# Designing a minibinder for an Asanoa polyketide cyclase / dehydrase and lipid transport protein

Target sequence: MTTIHLQRTTTATPEEFVAALTDFGPGRSEVFSRSADGYLEVHEKGTDQADVTEGSGGIWERMHYDWSDVHHVVVTTTDSNTWGGGSGFTYTLSPRPDGTTTVDLVEVRDGKTLRGRALGFAIGFIGNRVLGKELEHAIEAIEARNNA

Starting binder sequence: SEAFEEFKSKASDARKALRDAIRDGKITKDEAVVKFLKALIAALKSLGLDDLDDDTIADLLSLVRALENDGFFED

Backbone model:
Amino acid sequence: MTTIHLQRTTTATPEEFVAALTDFGPGRSEVFSRSADGYLEVHEKGTDQADVTEGSGGIWERMHYDWSDVHHVVVTTTDSNTWGGGSGFTYTLSPRPDGTTTVDLVEVRDGKTLRGRALGFAIGFIGNRVLGKELEHAIEAIEARNNA
Amino acid sequence: SEAFEEFKSKASDARKALRDAIRDGKITKDEAVVKFLKALIAALKSLGLDDLDDDTIADLLSLVRALENDGFFED
């Protein structure tokens, strides 16, 4: 099991960030790498929770999103061909006095297959750089939408 | 774990050697990506994670390429 801690700052409000994170419509794959077009199925979406299956590169995850608190979004992997129980994403979104938001992301990868164990090991070594750039990309995409 | 820390040390040494080789014009960035991927696969084999299929190797290659694009072999 591999845990990655990432922290970035954005000009988006917590509400704007969560709106993007929980937008399962077209264009999601350009913001969040875990979700590719053609591998997105929304099983249920309510006002503050969702049950979706997302996929990229032949890896799929069914995930439960809970944003009942917009400052603390919990995404839990409930089924996957690669990732086991304990896998998921937790976003803590803290407004700052200057109007920016601190994004704290905890990403957990618990490989249940040989593929998942190999990837989990590699992510444990290089995940801060690679996953950090993915978070930066997501933030940049969200900020670009807000400035358009 | 002890195995994870040993890999981190070997990977740091490999990174420095590949960076120097790129700077000296001895290899390209593409060659460095392949060499680092082979080191990662060797470490996985030493941990008992052998018989990796093509899809897994492609995933690992994508990770190392993303790392190279971020300047891993230039820092």
């Amino acid at each position: 099991m591999t845990t990655i801690h990432l922290q970035r700052t954005t000009t988006a409000t917590p509400e704007e960030f969560v709106a993007a994170l929980t937008d399962f419509g077209p264009g999601r794959s350009e913001v969040f790498s875990r979700s590719a077009d053609g591998y997105l199925e929304v099983h249920e979406k309510g006002t503050d929770q969702a049950d979706v299956t997302e996929g990229s590169g032949g890896i799929w995850e069914r995930m439960h999103y809970d944003w009942s608190d917009v400052h603390h979004v919990v995404v839990t992997t409930t089924d996957s061909n690669t990732w086991g129980g304990g896998s998921g994403f937790t976003y803590t979104l803290s407004p700052r006095p200057d109007g920016t938001t601190t994004v704290d992301l905890v990403e957990v990868r618990d490989g249940k297959t040989l593929r998942g164990r190999a990837l989990g090991f590699a992510i444990g070594f290089i995940g801060n750089r690679v996953l950090g750039k993915e978070l930066e990309h997501a933030i940049e995409a969200i900020e670009a939408r807000n400035n358009a | 774990s002890e195995a994870f820390e040993e890999f981190k040390s070997k990977a740091s040494d490999a990174r420095k050697a590949l960076r120097d080789a790129i700077r000296d014009g001895k290899i390209t960035k593409d060659e460095a990506v392949v060499k680092f991927l082979k080191a990662l696969i060797a470490a996985l084999k030493s941990l008992g994670l052998d018989d990796l299929d093509d899809d897994t190797i492609a995933d690992l290659l994508s990770l190392v390429r993303a790392l190279e694009n971020d300047g891993f072999f230039e820092d």

All structures here are computed, and every effect on binding is a prediction drawn from them rather than a measurement.

## Around target L114 and R115

The first step, T56V/D59E, gives a much poorer predicted binder than the starting design, which serves as the reference. In the binder's helix 3, T56 rests against target R115, while D59 forms a salt bridge with R115 and touches target L119. The variant cannot be placed reliably on the target. Glutamate keeps the charge but is longer and valine lacks the hydroxyl, so this site may be sensitive to geometry or polarity.

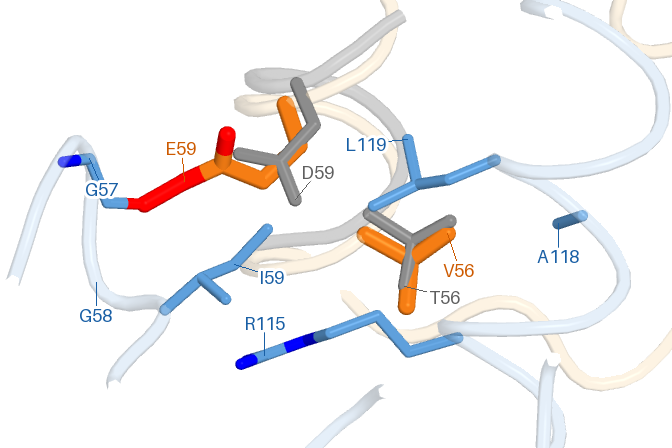
T56V/D59E near target R115 and L119, with old side chains in gray, new ones in orange and target residues in blue. Dashes in these pictures mark polar contacts in a single prediction; the text counts only contacts that most of the models share.

L44M/L52A is also a much poorer predicted binder, with no dependable binding mode. L44, in helix 2, lies against target A118 and F121, and the loop residue L52 covers target L114. A more flexible methionine and a much smaller alanine probably loosen this hydrophobic patch, though their effects cannot be separated.

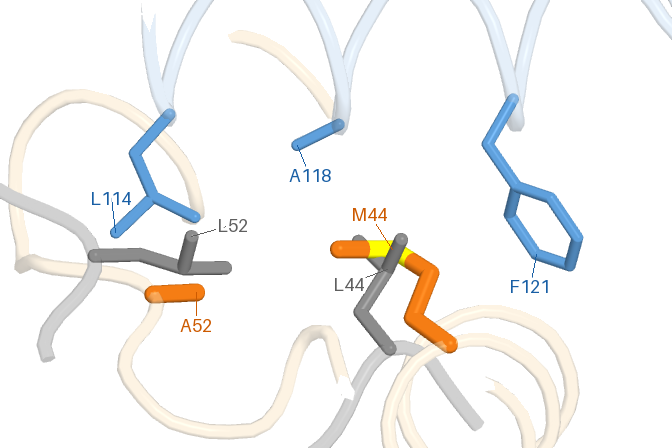
L44M/L52A with target L114, A118 and F121.

## The two ends of the binder

F4Q/R15H, in helix 1, yields a better predicted binder and becomes the reference. F4 lies against target F121, G124 and F125, whereas Q4 keeps F121 and hydrogen-bonds to target T2. R15 sits close to the like-charged target R129; H15 makes no stable contact but probably relieves that repulsion. Binder A3, F7 and L49 gain contacts with target F121, A122 and A118, respectively, while binder L40 loses F121 and A122. Either swap could account for the gain.

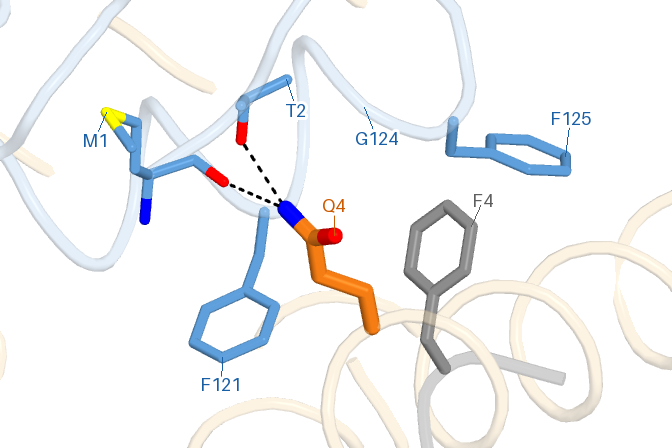
F4Q with target M1, T2, F121, G124 and F125.

Near the other end, D70A/F72L makes a poorer predicted binder. Binder D70 forms salt bridges with target R129 and K133 and a backbone hydrogen bond to R129, but alanine only rests against K133. Loop residue F72 lies on target F125 and R129, whereas leucine just grazes R129. The loss of both polar and aromatic contacts is a likely cause.

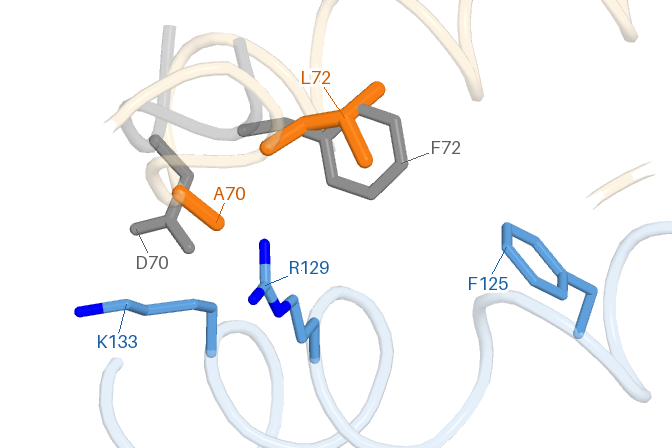
D70A/F72L with target F125, R129 and K133.

## Around target F121 and F125

With A11P/L47V, the design is a far poorer predicted binder. Binder position 11 still meets target F125, and position 47 still meets target F121, so the direct contacts explain little. Proline may distort helix 1, and valine is less suited to helix 2 than leucine. Binder F7, L49 and F72 each lose a contact, consistent with a wider shift.

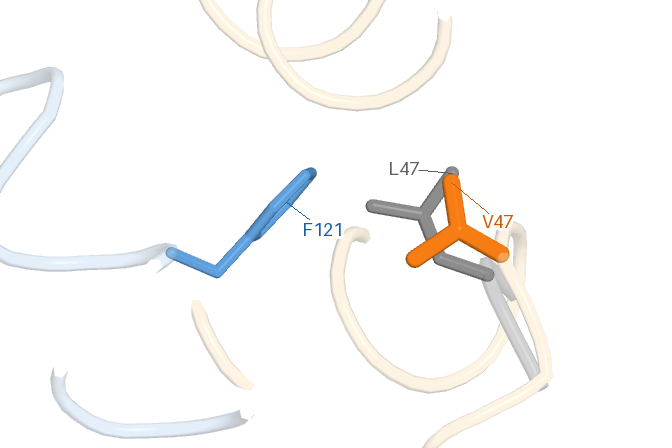
L47V beside target F121.

L49A/L52V likewise produces a much poorer predicted binder. In the reference, loop residue L49 spans target L114, R117, A118 and F121, with binder L52 also on L114. The variant has no trustworthy placement, which suggests that smaller side chains cannot cover this surface even when they remain hydrophobic.

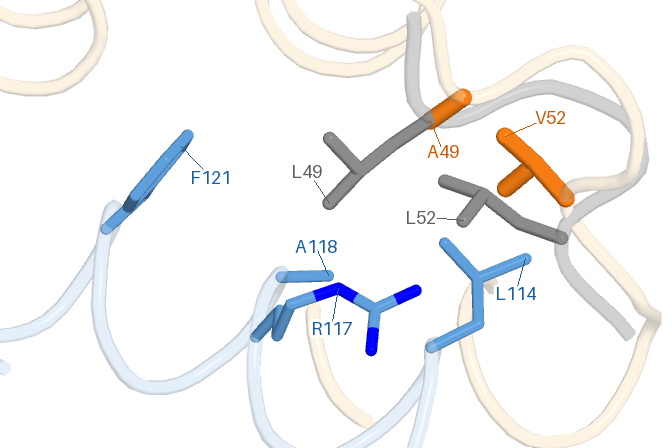
L49A/L52V with target L114, R117, A118 and F121.

The next step, F7E/D55S, is a far poorer predicted binder. Binder F7 contacts target F121, A122 and F125, and glutamate retains only F121. D55, in helix 3, only brushes target R115, and serine has no lasting contact. Placing a charge on a nonpolar surface is the more plausible cost, although weakened attraction to R115 could contribute.

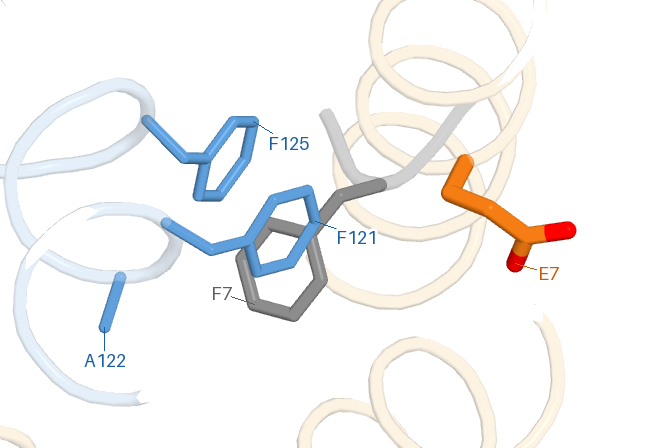
F7E with target F121, A122 and F125.

Q4Y/D59S results in a poorer predicted binder. Like glutamine, binder Y4 hydrogen-bonds to target T2 and touches F121. Binder S59 stays against target L119 but replaces the salt bridge to R115 with a hydrogen bond, probably a weaker pairing. Binder L49 also leaves target A118, and binder F72 leaves target F125.

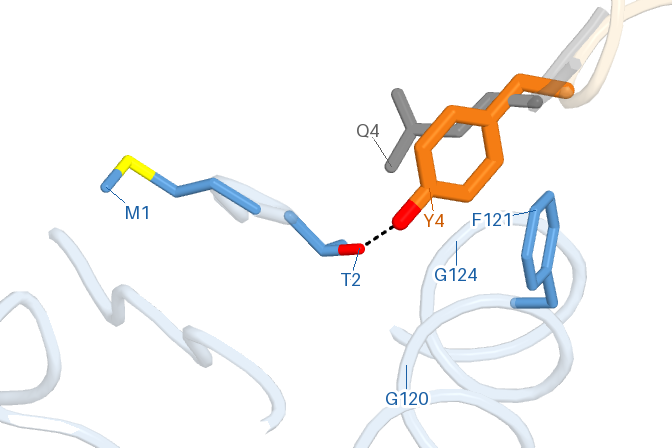
Q4Y with target M1, T2, F121 and G124.

A much poorer predicted binder comes from F7L/K8S, for which the modeled complex is unreliable. In the reference, binder K8 lies along target G124 and F125, next to the patch covered by F7. Serine lacks lysine's long aliphatic stem and leucine lacks the broad ring, so helix 1 probably loses too much contact surface.

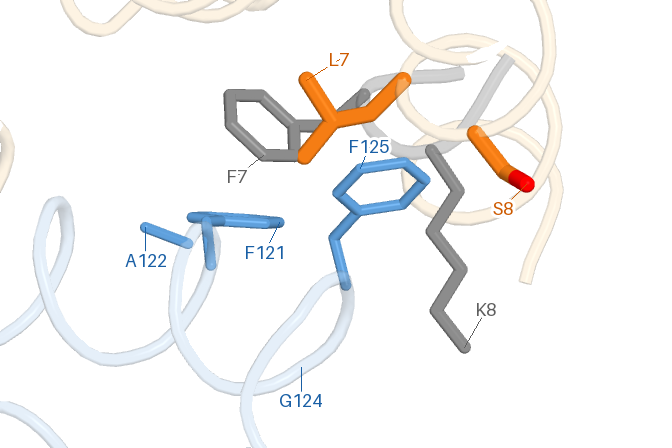
F7L/K8S with target F121, A122, G124 and F125.

A3D/L49P, too, is a far poorer predicted binder, and its position on the target is uncertain. Binder A3 and L49 both touch target F121 in the reference. Aspartate would bring a charge beside that ring, while proline would constrain the loop and give up leucine's reach.

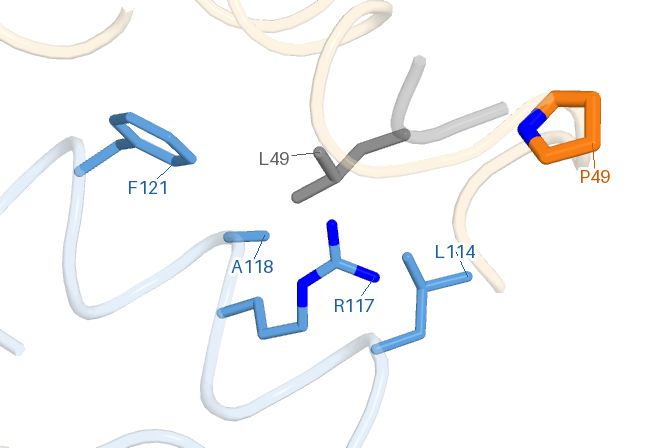
L49P, laid onto the earlier design's pose, with target L114, R117, A118 and F121.

Combining Q4Y/K8V gives a much poorer predicted binder. Binder Y4 keeps target F121 but trades the hydrogen bond to T2 for packing and a backbone hydrogen bond at target G124. Binder V8 keeps F125 and loses G124, and binder L49 again comes off target A118. These modest changes do not fully explain the drop; valine's low helix propensity may contribute.

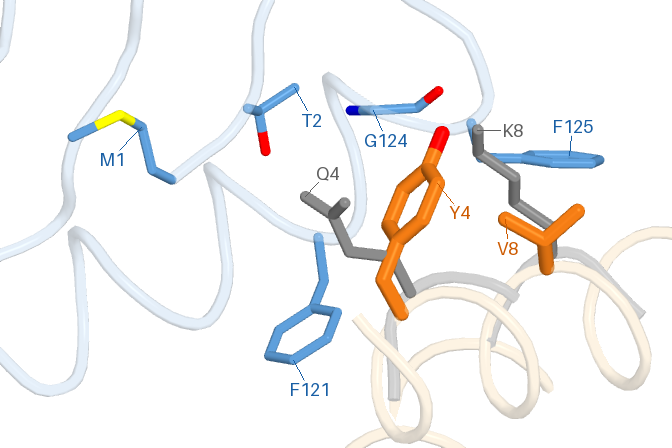
Q4Y/K8V with target T2, F121, G124 and F125.

## Target R129 and the interface edges

L67A/D70T, in helix 3, is a better predicted binder and takes over as the reference. Binder L67 contacts target I126, R129 and V130, while alanine keeps only I126. Binder T70 gives up the salt bridges but retains the backbone hydrogen bond to R129, makes a further hydrogen bond to it and still touches target K133. Binder S12 and H15 now reach target F125 as F7 leaves it, and binder L60 reaches target L119. Reduced bulk may let the binder settle differently, but neither swap is tested alone.

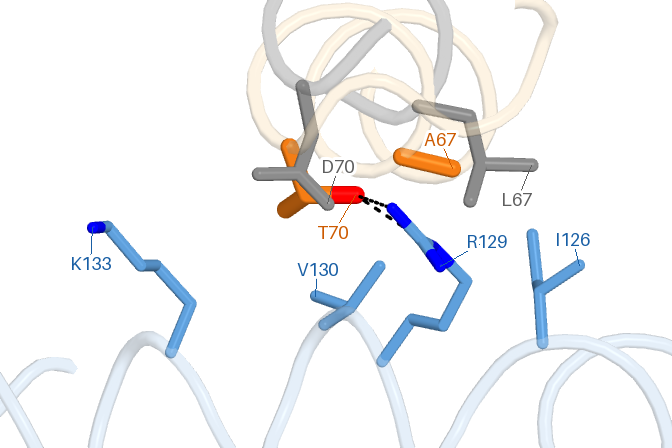
L67A/D70T with target I126, R129, V130 and K133.

Against this reference, Q4Y/D51F is a poorer predicted binder. Binder Q4 now hydrogen-bonds to the backbone of target M1, and tyrosine bonds to the backbone of G124 instead. At loop position 51, phenylalanine only skims target L114, as aspartate does. Every Q4Y variant loses the contact between binder L49 and target A118, hinting that the ring shifts the binder, though it always accompanies another swap.

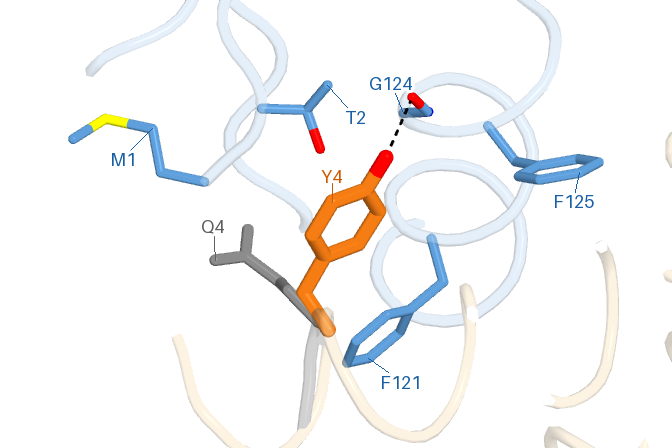
Q4Y with target M1, F121 and G124.

T56E/T70D leaves a far poorer predicted binder. Binder E56 touches target R115 as threonine does, without forming a salt bridge. The restored binder D70 rests on target R129 and K133 but has neither threonine's hydrogen bonds nor its own earlier salt bridges. Complementary charge alone therefore appears insufficient without suitable geometry.

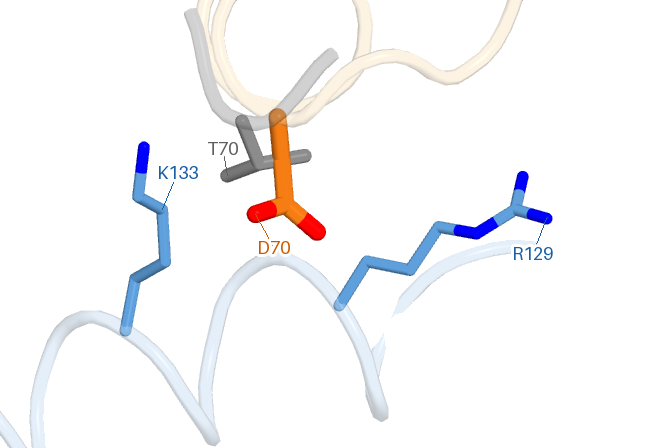
T70D with target R129 and K133.

For A11V/T70A, the outcome is a poorer predicted binder. Binder A70 touches target R129 and K133 without hydrogen bonding, which again points to polar contact mattering here. Binder V11 stays on target F125, but its bulk may displace helix 1, since binder A3, Q4 and F7 each lose a contact.

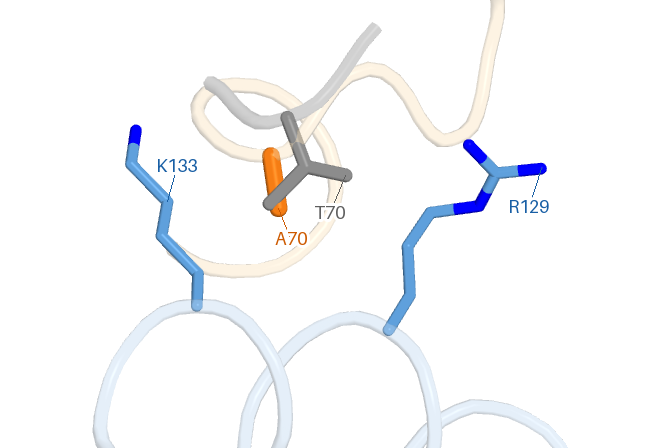
T70A with target R129 and K133.

H15N/F72Y is a much poorer predicted binder. Binder H15 and F72 both contact target F125 in the reference. Asparagine makes no persistent contact, and tyrosine keeps only target I126 and R129. Reduced coverage of F125 is a plausible cause, and new contacts from binder F36 and L40 apparently do not compensate.

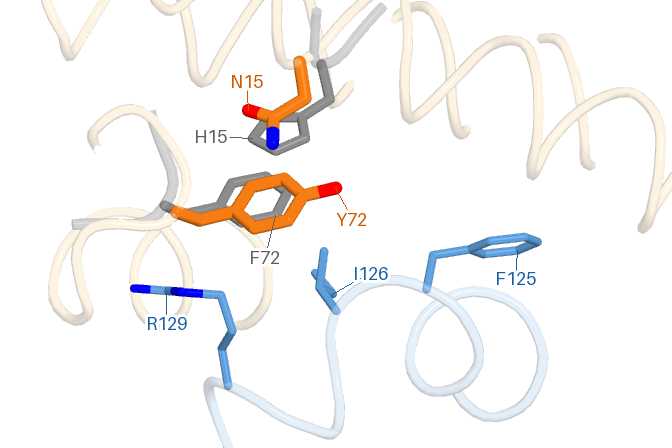
H15N/F72Y with target F125, I126 and R129.

F7L/L49R also makes a far poorer predicted binder. Binder L7 keeps target F121 but loses A122. Binder R49 abandons the hydrophobic patch and merely grazes target R117, whose like charge may repel it. Binder A3 and Q4 also come away from F121. The result agrees with the earlier swaps at both positions, all of which remove hydrophobic surface.

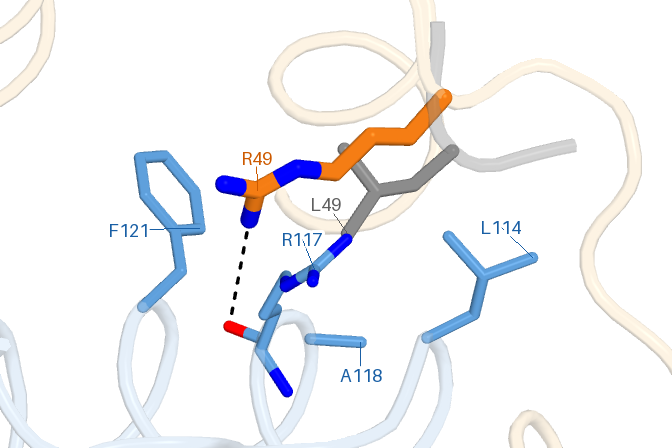
L49R with target L114, R117, A118 and F121.

## The resulting design

The best design carries F4Q/R15H/L67A/D70T. It is a far better predicted binder than the starting design, and its interface is modeled with confidence.

Final binder sequence: SEAQEEFKSKASDAHKALRDAIRDGKITKDEAVVKFLKALIAALKSLGLDDLDDDTIADLLSLVRAAENTGFFED

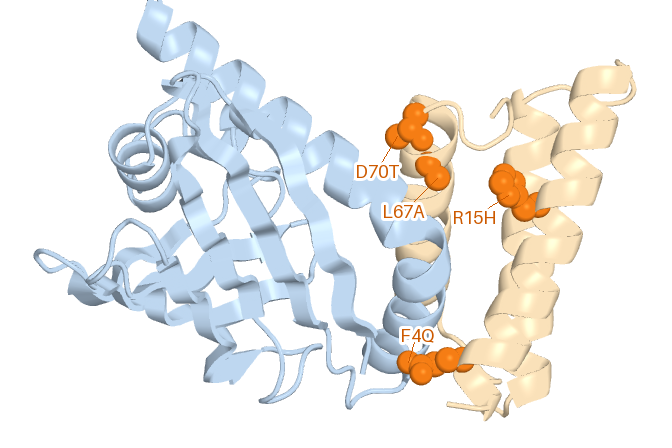
The whole final complex, with the target in pale blue, the binder in pale orange and side chains that differ from the start as orange spheres.

## What this target wants

The predictions favor broad hydrophobic coverage of the target's helical surface from L114 to V130, with polar contacts at its edges. Because swaps come in pairs, preferences at single positions remain inferences.

On the binder, the favored core has phenylalanine at 7 and 72, facing target F121 and F125 respectively, and leucines at 44, 47, 49 and 52 over target L114, A118 and F121. Binder F36 and L63, never varied, extend this coverage. Alanine suits positions 3, 11 and 67, while K8 and H15 flank target F125. At the edges, the models favor binder Q4 near the target's N-terminus, T56 and D59 at target R115, and a hydrogen-bonding T70 at target R129, which also pairs with binder D75.

The predictions argue against shrinking or charging the hydrophobic core, introducing proline at 11 or 49, using tyrosine at 4 or 72, and placing arginine near the target's own arginines.